The target is a DUF3617 family protein from Craterilacuibacter.

Target sequence: MRRFAPALLFALASPVFAASPMQPGLWEITTTIQIPGVKTDTPPVTARQCFSPAQLKETGHPLPASPGCTITDSKHSGEITRWQMQCKMENSVMNATGEIHYSAQSYQGSARFSDSSGKKTETVVHRYSGKRLGACP

Starting minibinder sequence: MSEFEQFKEKLRRMMERTDNSEQRRVLQRLLEQLERVFDELEESFDDEKAARSILEMLIFMLEGMLEEFLNQ

A model of the two together, with the target as the first chain:
């Protein structure tokens, strides 16, 4: 009777969706998009968003939720978050990998979005920065 | 008609509807620069599928950014 000692391997997926190092409050967020091979960047778009502690626990990112997008991996190590995401677009699937570096009052980061639905992989770069303005109104 | 033309029309409607002059200026600048980005895409990528893939990603990302921008 030598067949009854298999170690049960619990899922090795860590709960990497733990609290974001981002401080709750009112943030001013600036975003640009860069396309490799194109000289013109999109103009910076700046928005203000209030982040509650609950929102930061749930998302781990300063980005708004987008329909059709699923975070497939997220790892927090100190003040750095590395993440992966998949988005279903109308005609294709977009994959993203990103990295965000936080401080108490700011962050900066980038993400590489790619579409491999054709014969070649096409890529767009998303650059983010944020600055905390204070408490939510 | 193309996704790009539909997106530009969406931007124009947003500019007409907003009461915030700062938002209107940002949307106007975005529209102007997207026209240039689109022209450069057509020049830089002879492969029409490649240009369309990049444009679809760009529009998808910009729509997400604009939702956040307009909700402030």

Every structure and binding outcome here is a computed prediction, plausible but unmeasured.

Does the binder swap L62A favour binding or disfavour it? It is predicted to disfavour it, so the starting sequence remains the working design, the one each new design is built on and compared with. L62, in the binder's third helix, rests against target I33, while alanine makes no lasting contact. The shorter side chain probably leaves that hydrophobic surface less well covered.

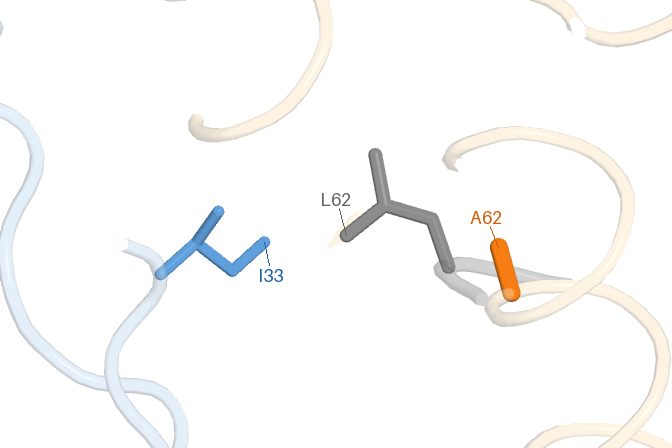
L62A beside target I33, with the old side chain in gray, the new one in orange and target residues in blue. In every panel, a dashed line is a polar contact in that particular model; the discussion ignores those that don't recur across predictions.

Does a design with L41I and S53R outperform the working design? Yes, by a large predicted margin, and it becomes the working design. In the second helix, L41 only grazes target V38, whereas isoleucine settles against target I35. In the third, S53 hydrogen-bonds to target D115; arginine forms a salt bridge with it, hydrogen-bonds to target S117 and stays against target E122. Closer hydrophobic packing and a positive charge on an acidic patch could both help, but their shares cannot be separated.

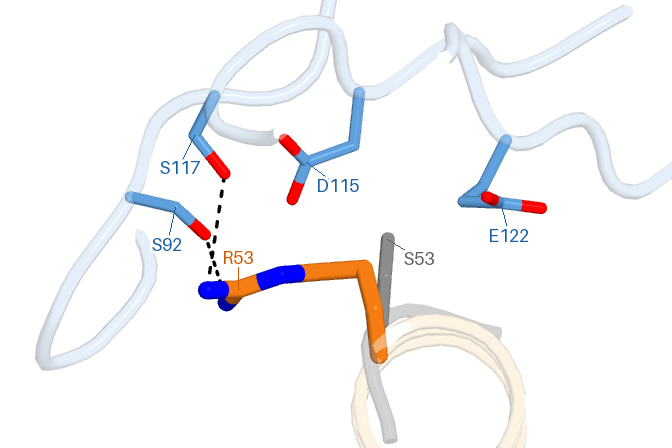
S53R with target S92, D115, S117 and E122.

How would binding shift with M61K and E68L? It would probably stay about the same, and neither swap is kept. Both are in the third helix. Lysine retains methionine's contacts with target I33, F113 and H126, perhaps through its long hydrocarbon stem, but loses V124. Leucine keeps glutamate's contact with target P64 and adds A47 and Q49. A loss at one position could be masking a gain at the other.

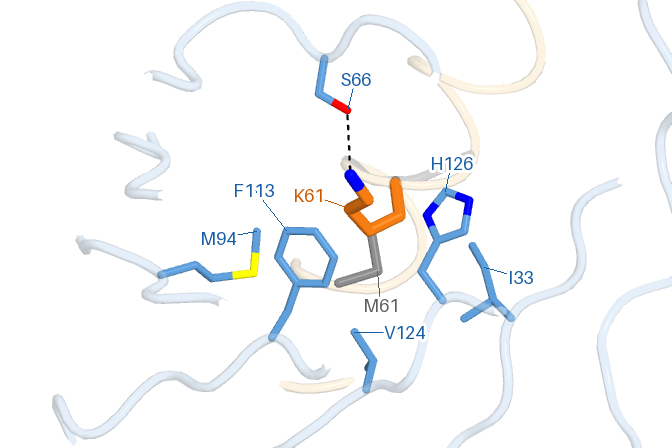
M61K with target I33, S66, M94, F113, V124 and H126.

Does binding rise after R53L and I54P? No, it is predicted to fall sharply, and the binder can no longer be placed reliably on the target. Leucine cannot make R53's salt bridge to target D115. Proline replaces a side chain lying against target I35 and E122, and tends to disrupt helices. Either swap could be responsible.

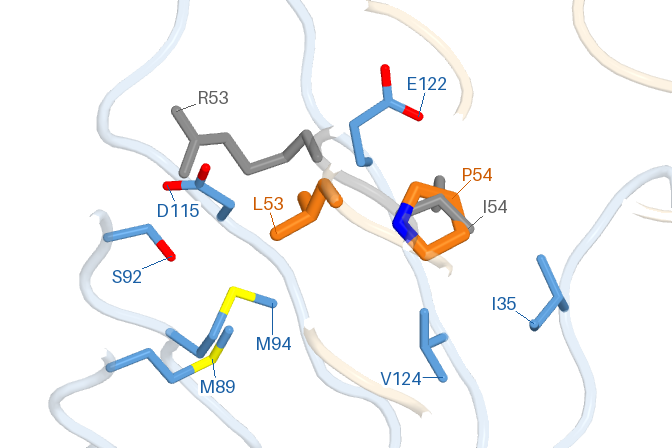
R53L and I54P with target I35, M89, S92, M94, D115, E122 and V124.

Is R53K alone good or bad for binding? Neither, the prediction suggests, so arginine stays. Lysine preserves the salt bridge to target D115 and the contact with E122, trading a hydrogen bond to target S117 for one to S92. Either long, positive side chain seems to suit this patch.

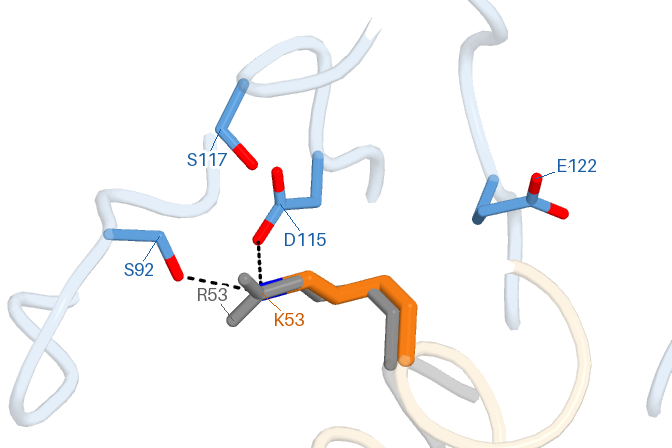
R53K with target S92, D115, S117 and E122.

Does the E56V design beat the working design? No, they are predicted to perform alike, and glutamate stays. Both side chains merely brush target M89 from the third helix, which may explain why losing the charge matters so little.

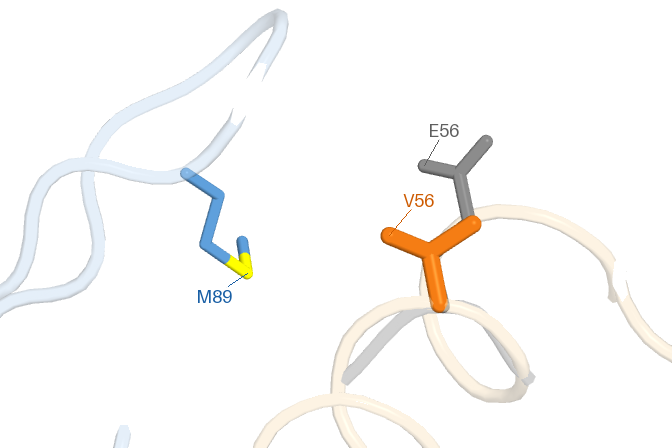
E56V beside target M89.

What would M57K do to binding? It would likely weaken it, so the swap is dropped. M57, in the third helix, lies across target M94, F113, S114, D115, E122, T123 and V124. Lysine gains a salt bridge to D115 but loses F113, E122 and T123, and binder R53 now sits near the like charge of target K119. The new ion pair apparently does not make up for putting a charge in a partly hydrophobic site.

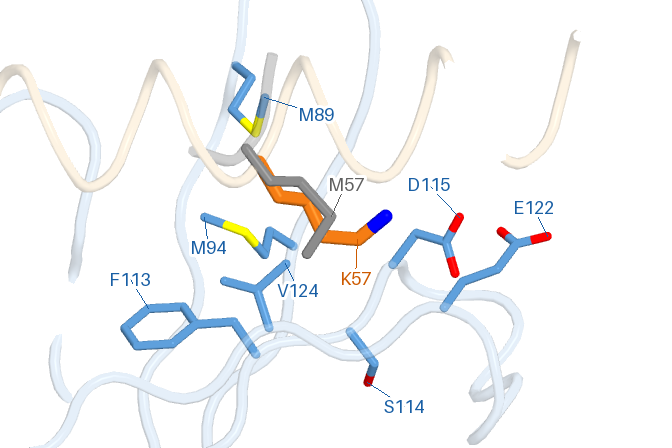
M57K with target M89, M94, F113, S114, D115, E122 and V124.

Does binding go up with M65W? No, it is expected to fall, and methionine stays. From the third helix, M65 reaches target T31, I33 and V45. Tryptophan keeps V45 and hydrogen-bonds to the backbone of target T46, but gives up T31 and I33, while binder F69 loses its own contact with V45. The rigid ring probably fits these strands less well than a flexible chain.

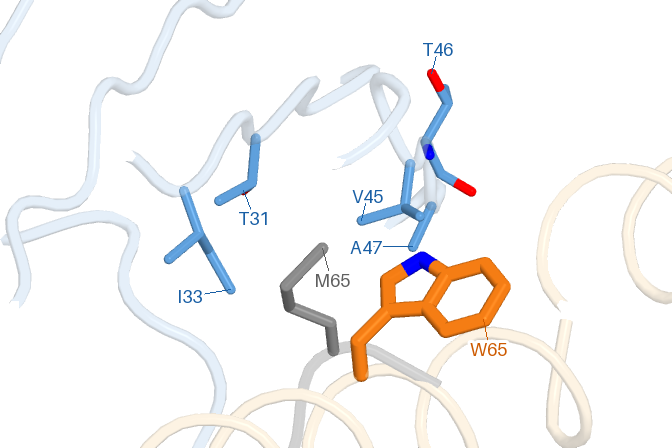
M65W with target T31, I33, V45, T46 and A47.

Do R29W and F45H together favour binding? They are predicted to disfavour it and are not kept. In the second helix, tryptophan lies against target P43, which R29 hardly reaches. However, F45, in the loop after that helix, covers target I35, whereas the more polar histidine only skims target P36 and E122. Losing that hydrophobic contact is a plausible cause, though neither swap is tried alone.

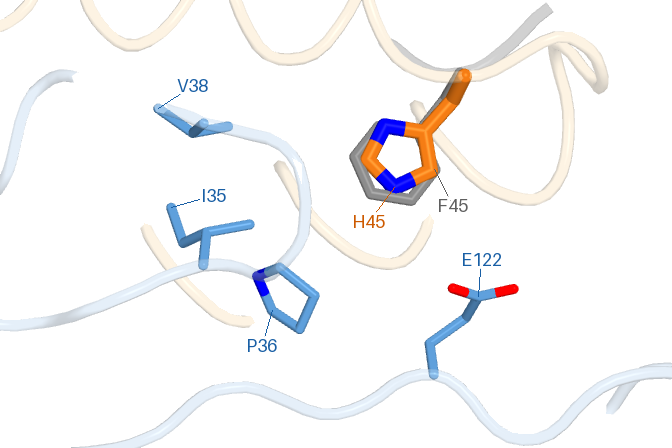
F45H with target I35, P36, V38 and E122.

Does a design carrying A50N and E68I do better than the working design? No, they are modelled as about equal, and both swaps are set aside. Early in the third helix, asparagine makes fuller contact with target E122 than alanine does. Isoleucine at 68 gives up the contact with target P64 and only grazes A47 and Q49. These small changes may cancel, or may both be unimportant.

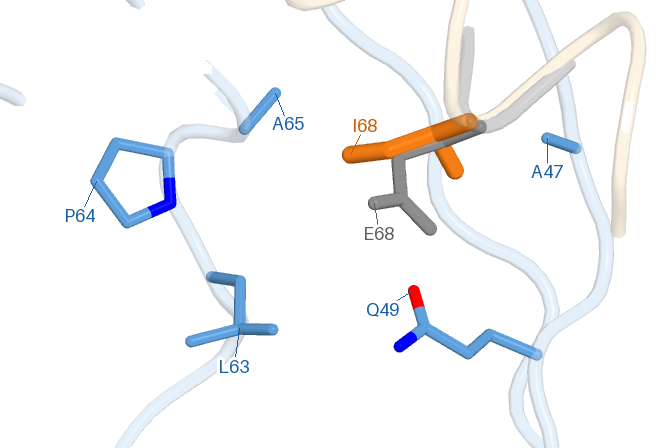
E68I with target A47, Q49, L63, P64 and A65.

How would binding respond to E68Q? It would probably strengthen, and this becomes the working design. Glutamine keeps glutamate's contact with target P64 and adds a hydrogen bond to target Q49. Its neutral amide can both donate and accept hydrogen bonds. That may be the advantage, since leucine and isoleucine also remove the charge yet bring no predicted gain in their paired designs.

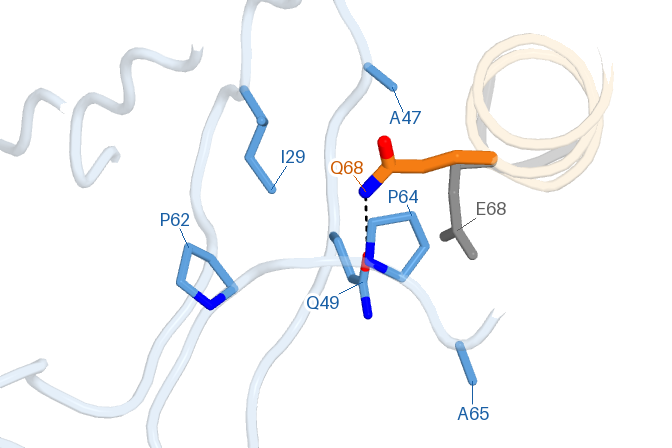
E68Q with target I29, A47, Q49, P62, P64 and A65.

Does binding increase after E40Y and M57Q? No, the prediction is a steep fall, with no dependable bound arrangement, and both are discarded. E40, in the second helix, lies against target V38 and hydrogen-bonds to the backbone of target K39 and to both the backbone and side chain of T40. Tyrosine is unlikely to reproduce that network, and glutamine brings a polar group to M57's site by target M94 and V124. The blame cannot be divided.

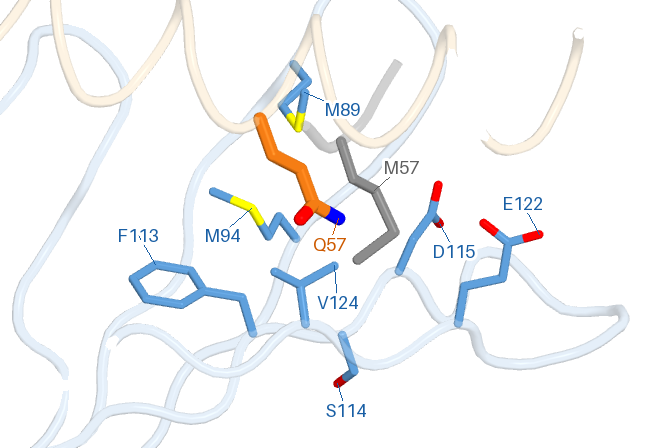
M57Q with target M89, M94, F113, S114, D115, E122 and V124.

Do V37A and E40A help binding or hurt it? They are predicted to hurt it badly, so the working design stands. V37, in the second helix, loses its contact with target T40, and alanine at 40 cannot make glutamate's hydrogen bonds. Binder L30 moves from target P43 to V45, and binder M61 loses target I33. This suggests that the binder shifts once its hold on the target loop is gone.

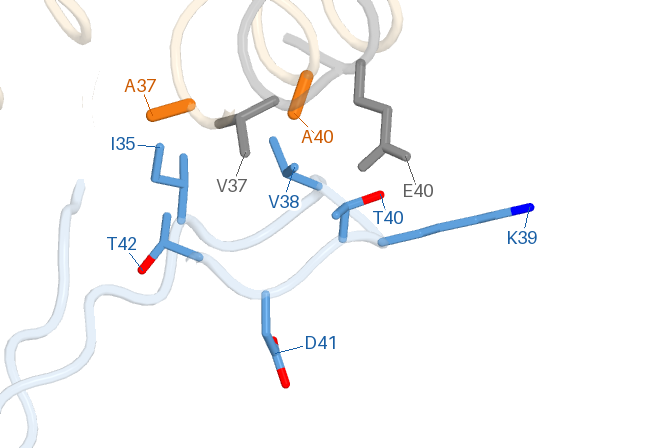
E40A and V37A with target I35, V38, K39, T40, D41 and T42.

Does a design with Q33M and V37A outdo the working design? No, it is predicted to underperform and is dropped. In the second helix, methionine extends Q33's contact with target P43 to T40 and T42, but alanine at 37 scarcely reaches target T40. Valine's bulk may matter more than the added contacts, although methionine could itself be unhelpful.

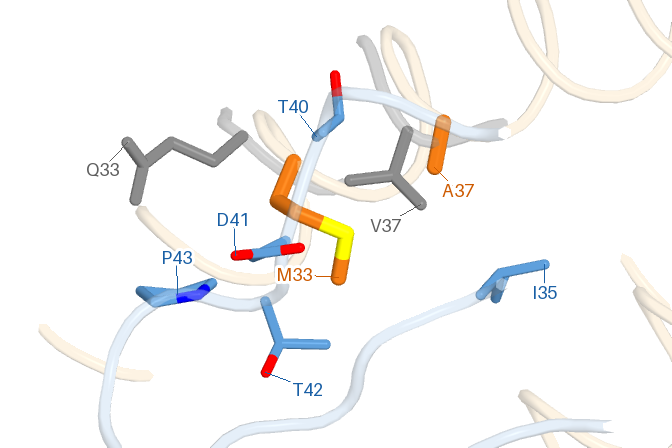
Q33M and V37A with target I35, T40, D41, T42 and P43.

Where would A50S and M57I take binding? It would probably not move, and the pair is not adopted. Serine adds a hydrogen bond to target E122. Isoleucine touches less of the target than methionine but retains M94, E122 and V124, which may be enough.

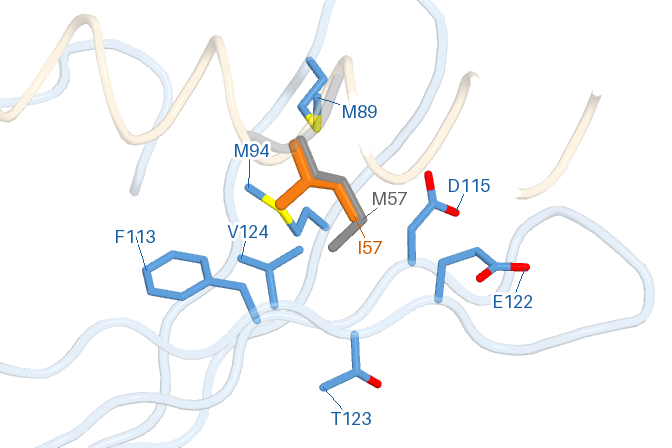
M57I with target M89, M94, F113, D115, E122, T123 and V124.

Does binding rise with M57I by itself? No, it is expected to stay flat, and methionine remains. Isoleucine again meets target M94 and V124, and binder I54 now reaches V124 too. So serine at 50 seems to have added little. Given lysine's result, hydrophobic character at 57 appears to count for more than breadth of contact.

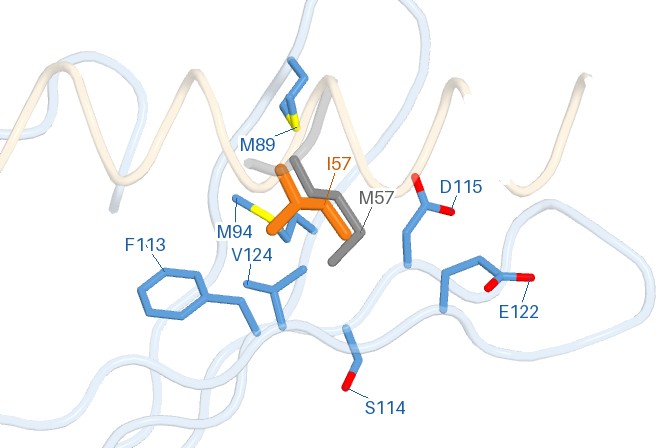
M57I with target M89, M94, F113, S114, D115, E122 and V124.

Are K10R and E40A favourable for binding? They are predicted to be unfavourable and are left behind. Position 10, in the first helix, makes no lasting target contact with either side chain. Alanine at 40 again loses the hydrogen bonds to target K39 and T40, making it the likelier cause. The fall is smaller than when V37A accompanies E40A, hinting that valine contributes too.

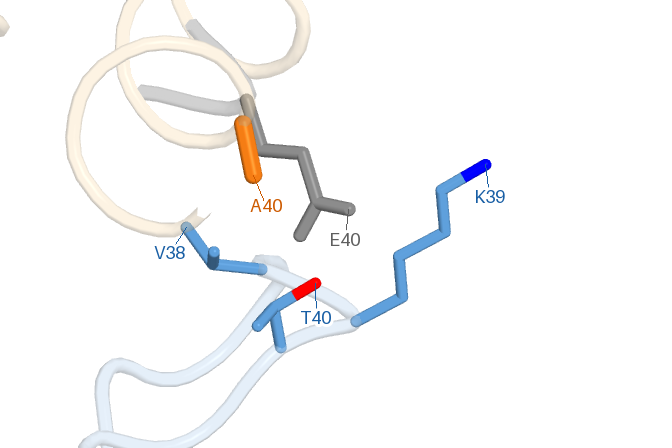
E40A with target V38, K39 and T40.

Does a design with R36E and E40L surpass the working design? No, it is predicted to fall far short and is not kept. R36, in the second helix, hydrogen-bonds to target T40, while glutamate there only skims target P43. Leucine at 40 still touches target V38 but has no side-chain hydrogen bonds to offer. Binder V37 also loses target T40, so the pair probably loosens the hold on this loop.

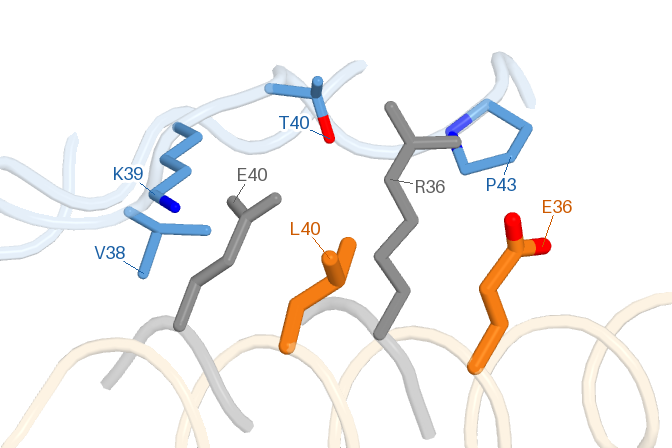
E40L and R36E with target V38, K39, T40 and P43.

The best design overall carries L41I, S53R and E68Q, and is predicted to bind far better than the starting sequence.

Final sequence: MSEFEQFKEKLRRMMERTDNSEQRRVLQRLLEQLERVFDEIEESFDDEKAARRILEMLIFMLEGMLEQFLNQ

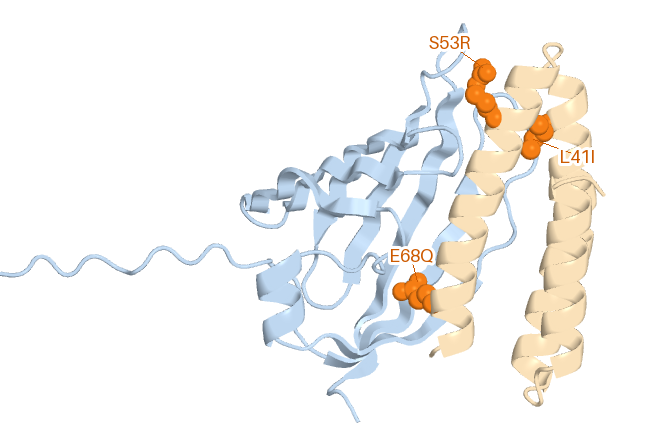
The final complex, with the target in pale blue, the binder in pale orange and the side chains that differ from the start as orange spheres.

What does this target want from a binder? The predictions favour a hydrophobic face on the third helix, laid across the target's strands. Methionine or isoleucine at 57 covers target M94 and V124, leucine at 62 meets target I33, and methionine at 65 reaches target T31 and V45. Binder I54, L58, F60, M61 and F69 complete that face, though none is tested alone, and I41 and F45 cover target I35.

Around that face, the predictions favour well-placed polar groups. Arginine or lysine at 53 suits the acidic patch of target D115 and E122, with the salt bridge going to E122 in the final model. Glutamine at 68 pairs with target Q49. Glutamate at 40, supported by binder R36 and V37, holds the target loop from V38 to T40, and every design that replaces it fares worse, though always alongside another swap. Positions 50 and 56 look tolerant.

The predictions argue against alanine at 62, lysine at 57 and tryptophan at 65. Less certainly, because these swaps come in pairs, they also argue against stripping the hydrogen bonds from 36 and 40, shrinking 37, making 45 polar or putting proline in the third helix.